# Tuning an antibody against a signal recognition particle protein

The starting design was an antibody Fv sitting against a helical surface of a signal recognition particle protein from Hyphomicrobiales, possibly a single domain of it. All structures and binding outcomes described here were computed, and none was measured in an experiment.

Target: MADTNYDLAESLGNLIAAEEFCDLSYNQDAIASFIEQKVPADDLEFVNSLDTDILYASDQLSEMSGSRKTAFCTQIKRTAKHYGFSK

Starting design: VH: EVQLVESGGGLVQPGGSLRLSCAASGFTLSSYRIHWVRQAPGKGLEWVAYILSSLGRTDYADSVKGRFTISADTSKNTAYLQMNSLRAEDTAVYYCSRMLSPFFILNGMAYWGQGTLVTVSS VL: DIQMTQSPSSLSASVGDRVTITCRASQAIDDNLAWYQQKPGKAPKLLIYAADYLQSGVPSRFSGSGSGTDFTLTISSLQPEDFATYYCQSTESPYTFGQGTKVEIK

Predicted structure:
């Protein structure tokens, strides 16, 4: 049984929460491939940790607006590209 | 304005204990990773521990595991570092720092306190 | 554990020189890397986060590059106030700092 990589779950959770917040559309096959490569098949708790991290990040994002949101979403577009989730 | 103020440093004998405080103002402490970073005289920076209170997460450097405990009191907006079984090599200036944002990605230690000196000596 | 190795450990350069400091992680850390400047008696100052984003208030002569394991901090035209020690750091567990690079102005 593999231990959960919590940093990876937070990273992915941040990016997923930002997808809707920034009006982005990630390539779903790319996300699936990333998980298949990075998350051991016997890590039974990764999805629960990821769900927690998505909810946490979504809550934090709800506090953001205006120019701060614009700056954040500009950075997210580049980060998502680095992770292979968008062109 | 974001501020972090360390306190609680001092002179202590080997094997002794000391508790450091990191009083935060201008932000909600529980929303950010709060770190302790130390620097021995004339030496480089060494990460010690973090706490992310909102998710109940902590982690420690191997050099302090089992001896140091990081905690937070959200009602006082303050983080603590309980240091037990102190050794001479724990002598350092101890800084607390806050990450730039509450997220894991796109981050770095953007805010630092002034530091508090811990001296472990006979 | 992750090790962060900086090169060089120290250097001397003249005002106006281009300065390059490298940082190598013992395992891949994506772009989870920060650079700090520290002057004697002061707390560190964040310069670069996520490998190549410039922190607010940091002069544009500072830049970062790299991903994975190999990272670089560049000062395009060294100024007298850049006399300091520079640290890289992994921003994922265990948040390891490099050993530092001392930059001295001739």
């Amino acid at each position: 049984m593999a231990d959960t990589n919590y940093d990876l779950a937070e990273s992915l959770g941040n990016l997923i929460a930002a997808e809707e917040f920034c009006d982005l559309s990630y390539n779903q096959d790319a996300i699936a491939s990333f998980i298949e490569q990075k998350v051991p098949a016997d890590d039974l708790e990764f999805v629960n940790s990821l769900d927690t991290d998505i909810l946490y990040a979504s809550d934090q994002l709800s506090e953001m607006s205006g120019s701060r949101k614009t700056a954040f979403c500009t950075q997210i577009k580049r980060t998502a590209k680095h992770y292979g989730f968008s062109k | 304005e974001v501020q972090l103020v360390e306190s609680g440093g001092g002179l202590v004998q080997p094997g002794g204990s000391l508790r450091l405080s990191c009083a935060a103002s201008g932000f909600t402490l529980s929303s950010y990773r709060i770190h302790w970073v130390r620097q021995a005289p004339g030496k480089g920076l060494e990460w010690v521990a973090y706490i992310l209170s909102s998710l109940g997460r902590t982690d420690y450097a191997d050099s302090v595991k089992g001896r140091f405990t990081i905690s937070a009191d959200t009602s006082k907006n303050t983080a603590y570092l309980q240091m037990n079984s102190l050794r001479a090599e724990d002598t350092a200036v101890y800084y607390c720092s806050r990450m730039l944002s509450p997220f894991f990605i796109l981050n770095g230690m953007a805010y630092w306190g002034q530091g508090t000196l811990v001296t472990v000596s006979s | 554990d992750i090790q962060m190795t900086q090169s060089p450990s120290s250097l001397s350069a003249s005002v106006g020189d281009r300065v390059t400091i490298t940082c190598r992680a013992s395992q891949a850390i994506d772009d989870n890397l920060a650079w700090y400047q520290q002057k004697p008696g002061k707390a560190p100052k964040l310069l670069i986060y996520a490998a190549d984003y410039l922190q607010s208030g940091v002069p544009s002569r500072f830049s970062g590059s790299g991903s994975g394991t190999d990272f670089t901090l560049t000062i395009s035209s060294l100024q007298p106030e850049d006399f300091a020690t520079y640290y890289c750091q992994s921003t994922e567990s265990p948040y390891t700092f490099g050993q530092g690079t001392k930059v001295e102005i001739k």

Residues are numbered sequentially along each chain, rather than by an antibody scheme.

CDR-H3 supplied a hydrophobic stretch, VH P102 to L106, and its backbone hydrogen-bonded to target N14. VH S31, S54 and L55 gathered around target Y56. VH R33 and R57 formed salt bridges to target E10, and the latter also reached target D53. VL Y49, D52 and Y53 met the helix carrying target Q75 and R78, while CDR-L3 lay near target D7. This was the first baseline, and a change was carried forward only if it improved on the baseline of the moment.

## 1. VL Y53F

VL Y53F left predicted binding about the same. This CDR-L2 tyrosine had hydrogen-bonded to the backbone of target Q75. Phenylalanine lost that bond but kept its ring against target Q75 and R78, suggesting that the hydroxyl added little.

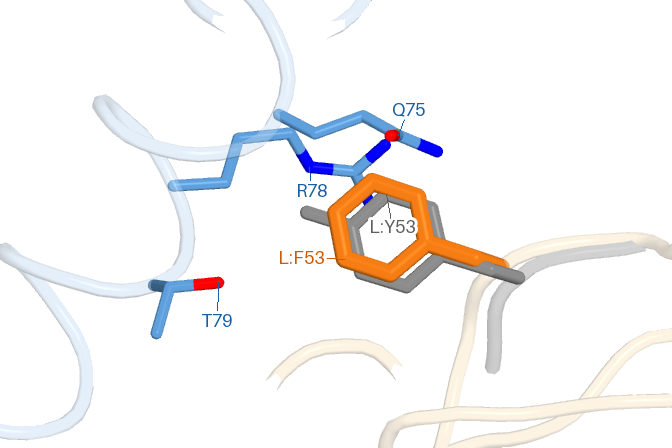
VL Y53F beside target Q75, R78 and T79, with the old side chain gray, the new one orange and target residues blue. The close-ups each come from a single predicted structure, whose polar contacts are dashed; the text goes by what most predictions agree on, which may be fewer bonds.

## 2. VH F103I

With VH F103I, the design was predicted to bind more tightly and became the baseline. The CDR-H3 phenylalanine had touched target N14, A57, Q60, L61, M64 and F72, of which isoleucine retained N14, A57 and F72. Elsewhere, VL D30 settled against target Y83, and VH R57 lost its packing with target E10.

The shorter reach does not itself explain the gain. A compact hydrophobic side chain may simply have fitted between the helices more comfortably than a ring.

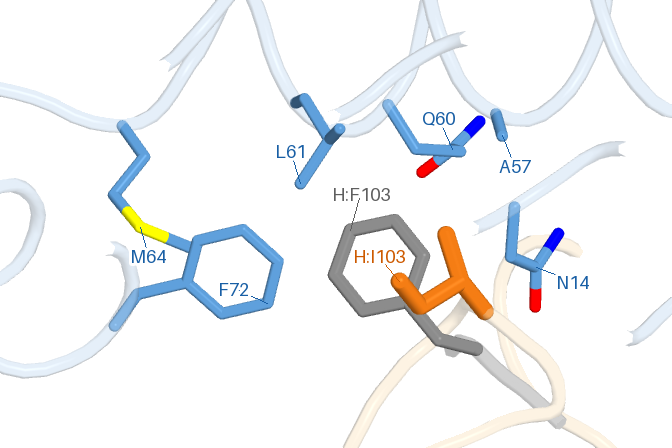
VH F103I among target N14, A57, Q60, L61, M64 and F72.

## 3. VH L52I

VH L52I was predicted to diminish binding. Leucine in this CDR-H2 position had only grazed target Y56. Isoleucine made fuller contact, but VH S54 lost its own contact with that ring. Branching closer to the backbone may have disturbed how the loop sat.

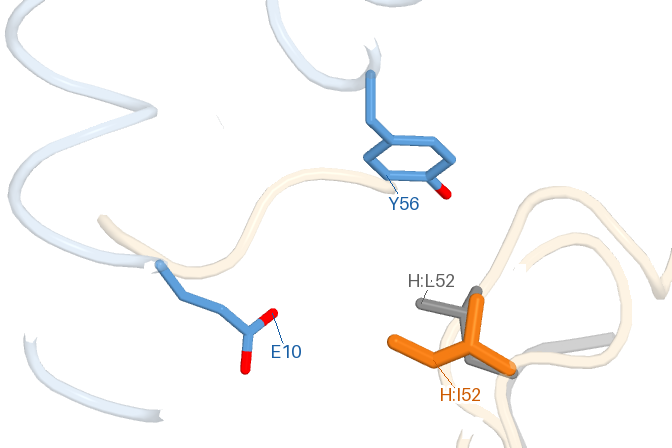
VH L52I with target E10 and Y56.

## 4. VL D52R

The VL D52R design was expected to be a weaker binder. The CDR-L2 aspartate had formed a salt bridge with target R78, whereas arginine found no lasting partner. VL Y53 also lost its hydrogen bond to the target Q75 backbone. Placing a positive charge near target R78 was a plausible cause of the decline.

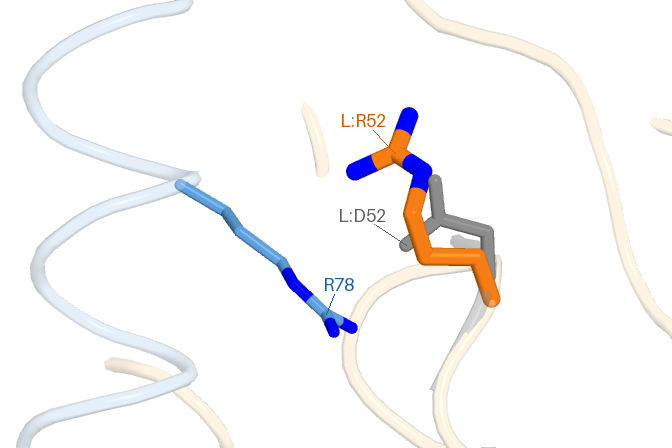
VL D52R with target R78.

## 5. VL D52A

VL D52A was about level with the baseline by the score. Alanine gave up the same salt bridge and only brushed target R78. The bridge therefore looked dispensable, and the trouble with arginine probably came from its added charge or bulk.

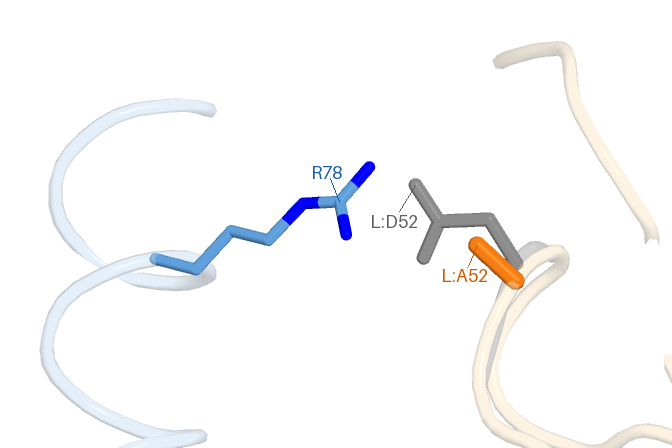
VL D52A with target R78.

## 6. VH L52D

With VH L52D, the design was predicted to bind far more weakly. Leucine had sat at the edge of target Y56, but the variant could not be placed reliably on the target, leaving no new contacts to interpret. One possibility is that a charge was costly in a spot partly shielded from water.

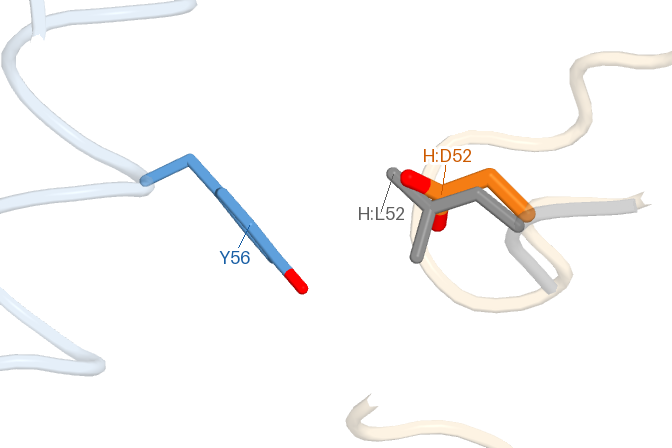
VH L52D, overlaid on the baseline's pose, with target Y56.

## 7. VH L106G

The modelled interface deteriorated with VH L106G. This CDR-H3 leucine had rested against target F72, Q75 and I76, while glycine hardly reached Q75. VL Y49 and Y53 lost their hydrogen bonds to target Q75, and VH S54 slipped off target Y56. New contacts, including hydrogen bonds from VH R57 to target S49 and VL D30 to target H82, apparently could not replace the hydrophobic side chain.

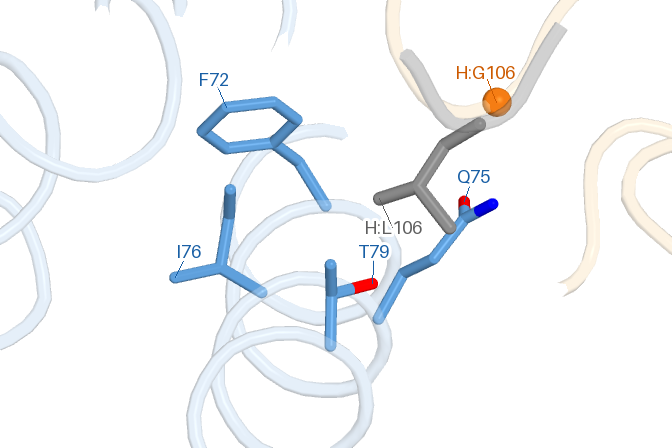
VH L106G with target F72, Q75, I76 and T79.

## 8. VL D31G

VL D31G made little difference to predicted binding. The CDR-L1 aspartate had only skimmed target T79, H82 and Y83. Glycine made no consistent contact, and neighbouring VL D30 stopped leaning on target Y83, so this edge seemed to contribute little.

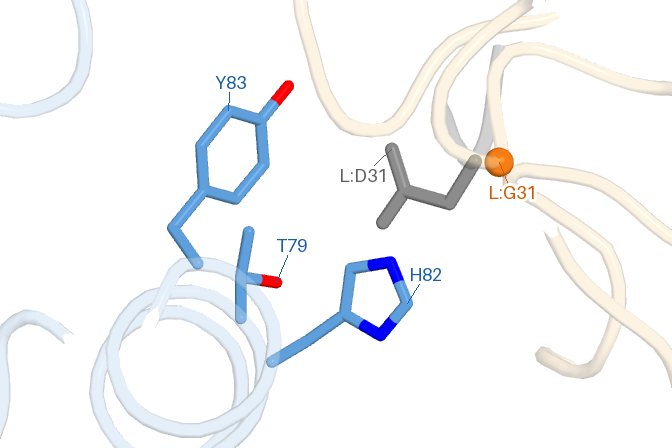
VL D31G with target T79, H82 and Y83.

## 9. VH L55N

VH L55N was inferior by the score. The CDR-H2 leucine had lain against target Y56, and asparagine made no stable contact with the target. VH S54 switched from packing against that tyrosine to hydrogen-bonding with it. The ring appeared to be better served by nonpolar cover than by an extra polar bond.

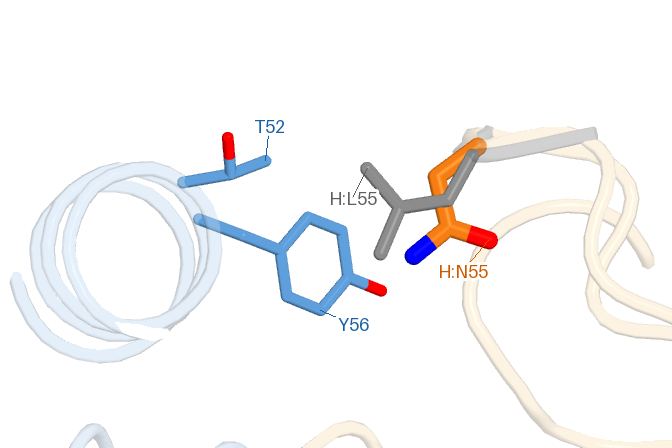
VH L55N with target T52 and Y56.

## 10. VL Y53A

The VL Y53A design was expected to bind about as well as the baseline. Alanine lost the hydrogen bond to the target Q75 backbone and nearly all the contact with target Q75 and R78. Despite looking well connected, the tyrosine was apparently not essential.

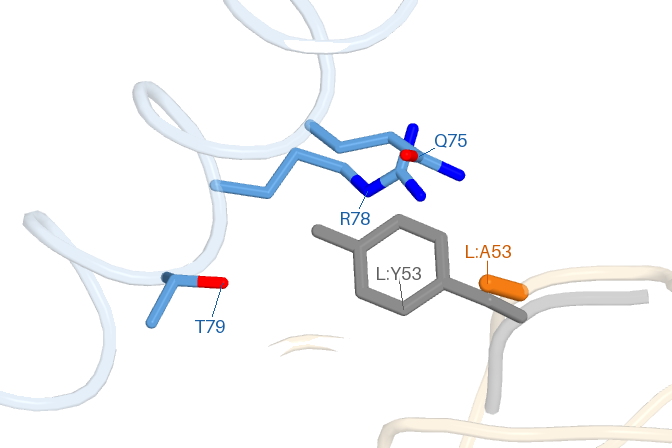
VL Y53A with target Q75, R78 and T79.

## 11. VH F104K

VH F104K was predicted to boost binding, and it joined VH F103I in the baseline. The CDR-H3 phenylalanine had lain across target D7, E10 and S11, a polar, acidic patch. Lysine still ran along D7 and E10 and preserved the backbone hydrogen bond to target N14. It also added hydrogen bonds to target S11 and the backbone of D7.

Lysine probably suited the patch because its carbon chain could pack while its positive tip donated hydrogen bonds near negative charges, even without a salt bridge.

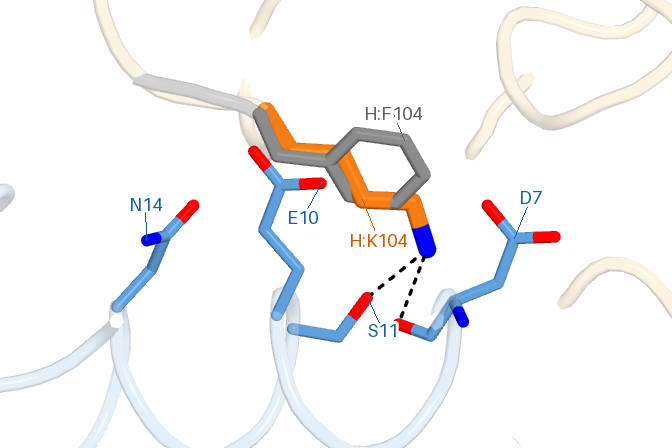
VH F104K with target D7, E10, S11 and N14.

## 12. VL D30W

Predicted binding held roughly steady with VL D30W. The CDR-L1 aspartate had touched and hydrogen-bonded to target Y83. Tryptophan dropped that bond and spread across target F34, K38 and Y83, while VL D31 and N32 gained hydrogen bonds to target T79 and Y83, respectively. The broader footprint brought no clear benefit, and the change was not kept.

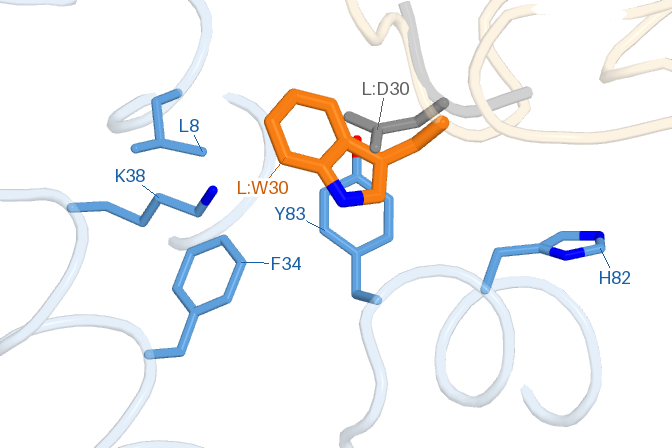
VL D30W with target L8, F34, K38, H82 and Y83.

## 13. VH S31N

VH S31N was comparable to the baseline by the score. This CDR-H1 position hydrogen-bonded to target Y56 through its backbone, so the bond survived the swap. Asparagine also reached target Q60, to no evident advantage.

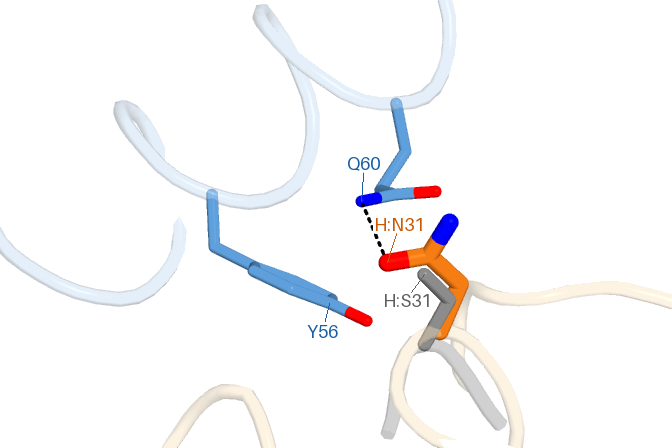
VH S31N with target Y56 and Q60.

## 14. VH P102V

With VH P102V, the design was predicted to bind more weakly. Valine lay against target Q60 just as proline had, although VL Y53 lost its packing with target R78. The local contacts did not explain the result. Proline restricts the backbone and may have helped hold CDR-H3 in shape.

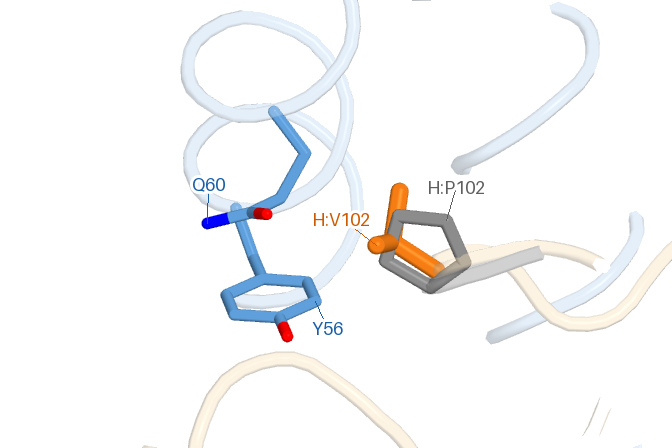
VH P102V with target Y56 and Q60.

## 15. VH P102F

The modelled interface deteriorated sharply with VH P102F. Phenylalanine extended beyond target Q60 to L61 and M64, but VH I103 lost contact with target A57, and VH L106 with target F72. The bulky ring probably displaced its neighbours, compounding the loss of proline's stiffness.

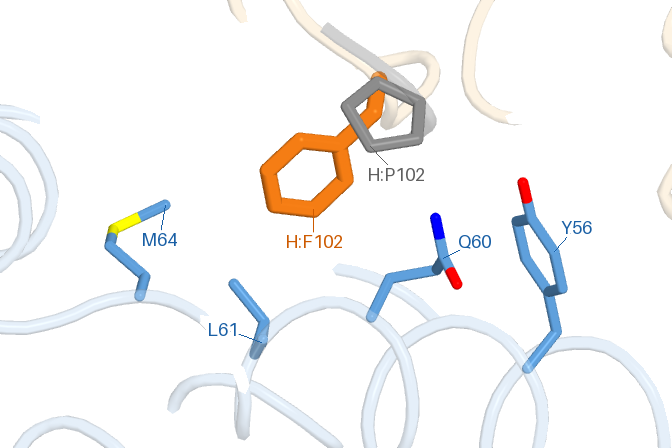
VH P102F with target Y56, Q60, L61 and M64.

## 16. VH L106M

The VH L106M design was expected to be a weaker binder. Methionine kept contact with target F72 and Q75 but traded I76 for A71. Among other shifts, VH I105 came away from target L15, and VL Y49 lost its hydrogen bond to target Q75. Together with the glycine result, this suggested that leucine's shape mattered as well as its hydrophobicity.

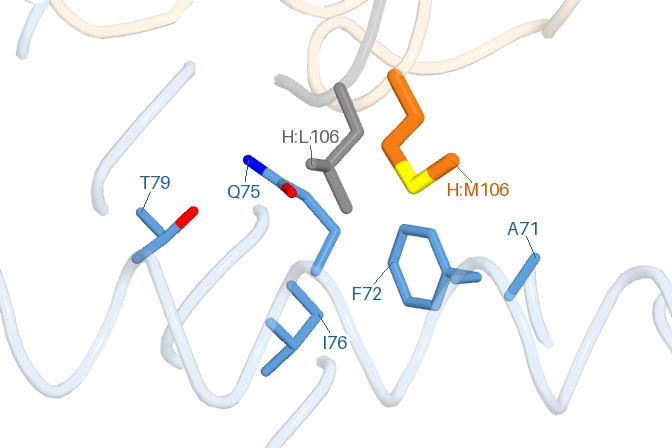
VH L106M with target A71, F72, Q75, I76 and T79.

## 17. VL Y53F

VL Y53F, now on the baseline carrying both CDR-H3 changes, again left predicted binding essentially unchanged. This time the lost hydrogen bond was to target R78, and the ring stayed against target Q75 and R78. The hydroxyl seemed optional with either partner.

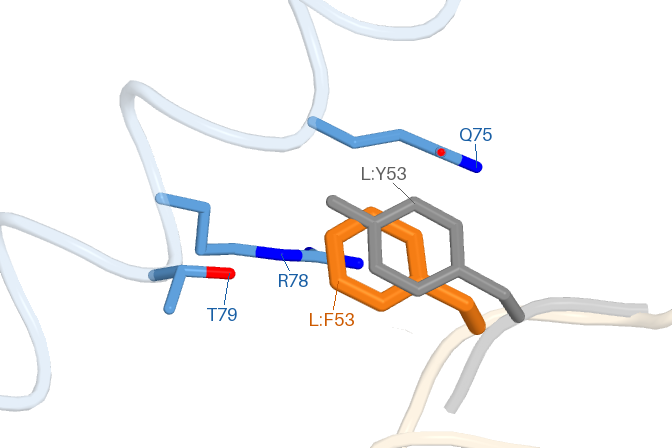
VL Y53F with target Q75, R78 and T79.

## 18. VH R33K

VH R33K was predicted to diminish binding. Lysine preserved the salt bridge from CDR-H1 to target E10, but other contacts shifted. VH I105 lost target S11 and L15, and VH L106 lost target I76, while VH I103 gained target Y56 and Q60, and VH L55 gained target T52. Arginine's broad, flat tip may have supported a seating of the loops that charge alone could not.

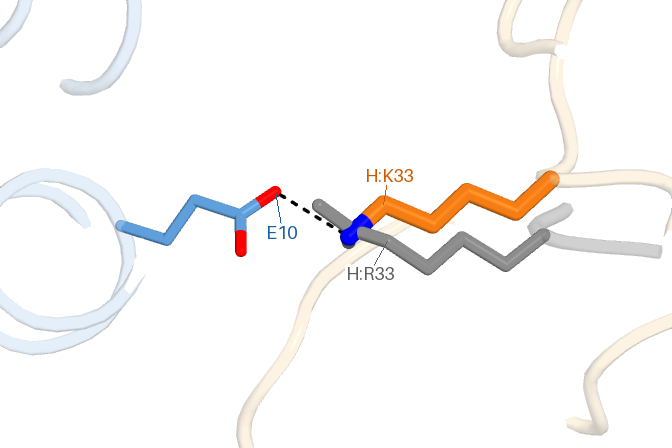
VH R33K with target E10.

## The final design

The best design was VH F103I + F104K, with VL unchanged. It was predicted to bind far more tightly than the starting design, and its interface was modelled with confidence.

Final design: VH: EVQLVESGGGLVQPGGSLRLSCAASGFTLSSYRIHWVRQAPGKGLEWVAYILSSLGRTDYADSVKGRFTISADTSKNTAYLQMNSLRAEDTAVYYCSRMLSPIKILNGMAYWGQGTLVTVSS VL: DIQMTQSPSSLSASVGDRVTITCRASQAIDDNLAWYQQKPGKAPKLLIYAADYLQSGVPSRFSGSGSGTDFTLTISSLQPEDFATYYCQSTESPYTFGQGTKVEIK

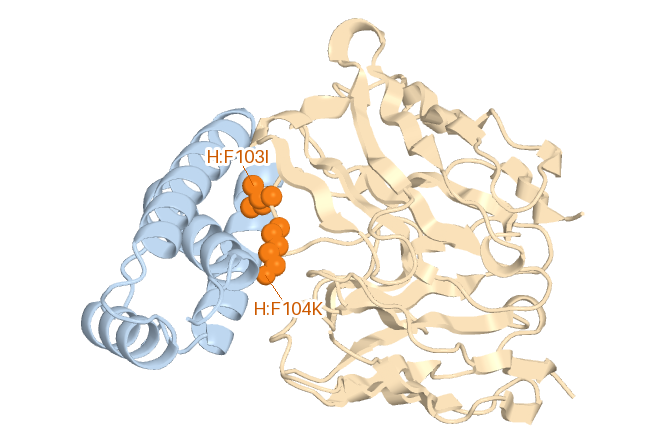
The whole final complex, with the target pale blue, the binder pale orange and the changed side chains, VH I103 and K104, as orange spheres.

## What this target wants from a binder

The predictions favored a CDR-H3 matched to two kinds of surface. Toward target A57, F72 and I76, they preferred branched hydrophobic side chains: isoleucine at VH 103 and leucine at VH 106. At the acidic, polar patch of target D7, E10 and S11, they preferred lysine to phenylalanine at VH 104. Proline was favored at VH 102, perhaps for shaping a loop whose backbone hydrogen-bonded to target N14.

Around that core, the predictions favored leucines at VH 52 and 55 beside target Y56, and arginine at VH 33 opposite target E10. VH 31 and VL 30, 31 and 53 tolerated the changes tried without benefiting from them.

The changes to avoid were an aromatic ring at VH 102, a negative charge at VH 52, a polar replacement at VH 55 and a positive charge facing target R78. Even conservative swaps at VH 33, 52 and 106 weakened predicted binding, so exact fit appeared to matter more than added contacts.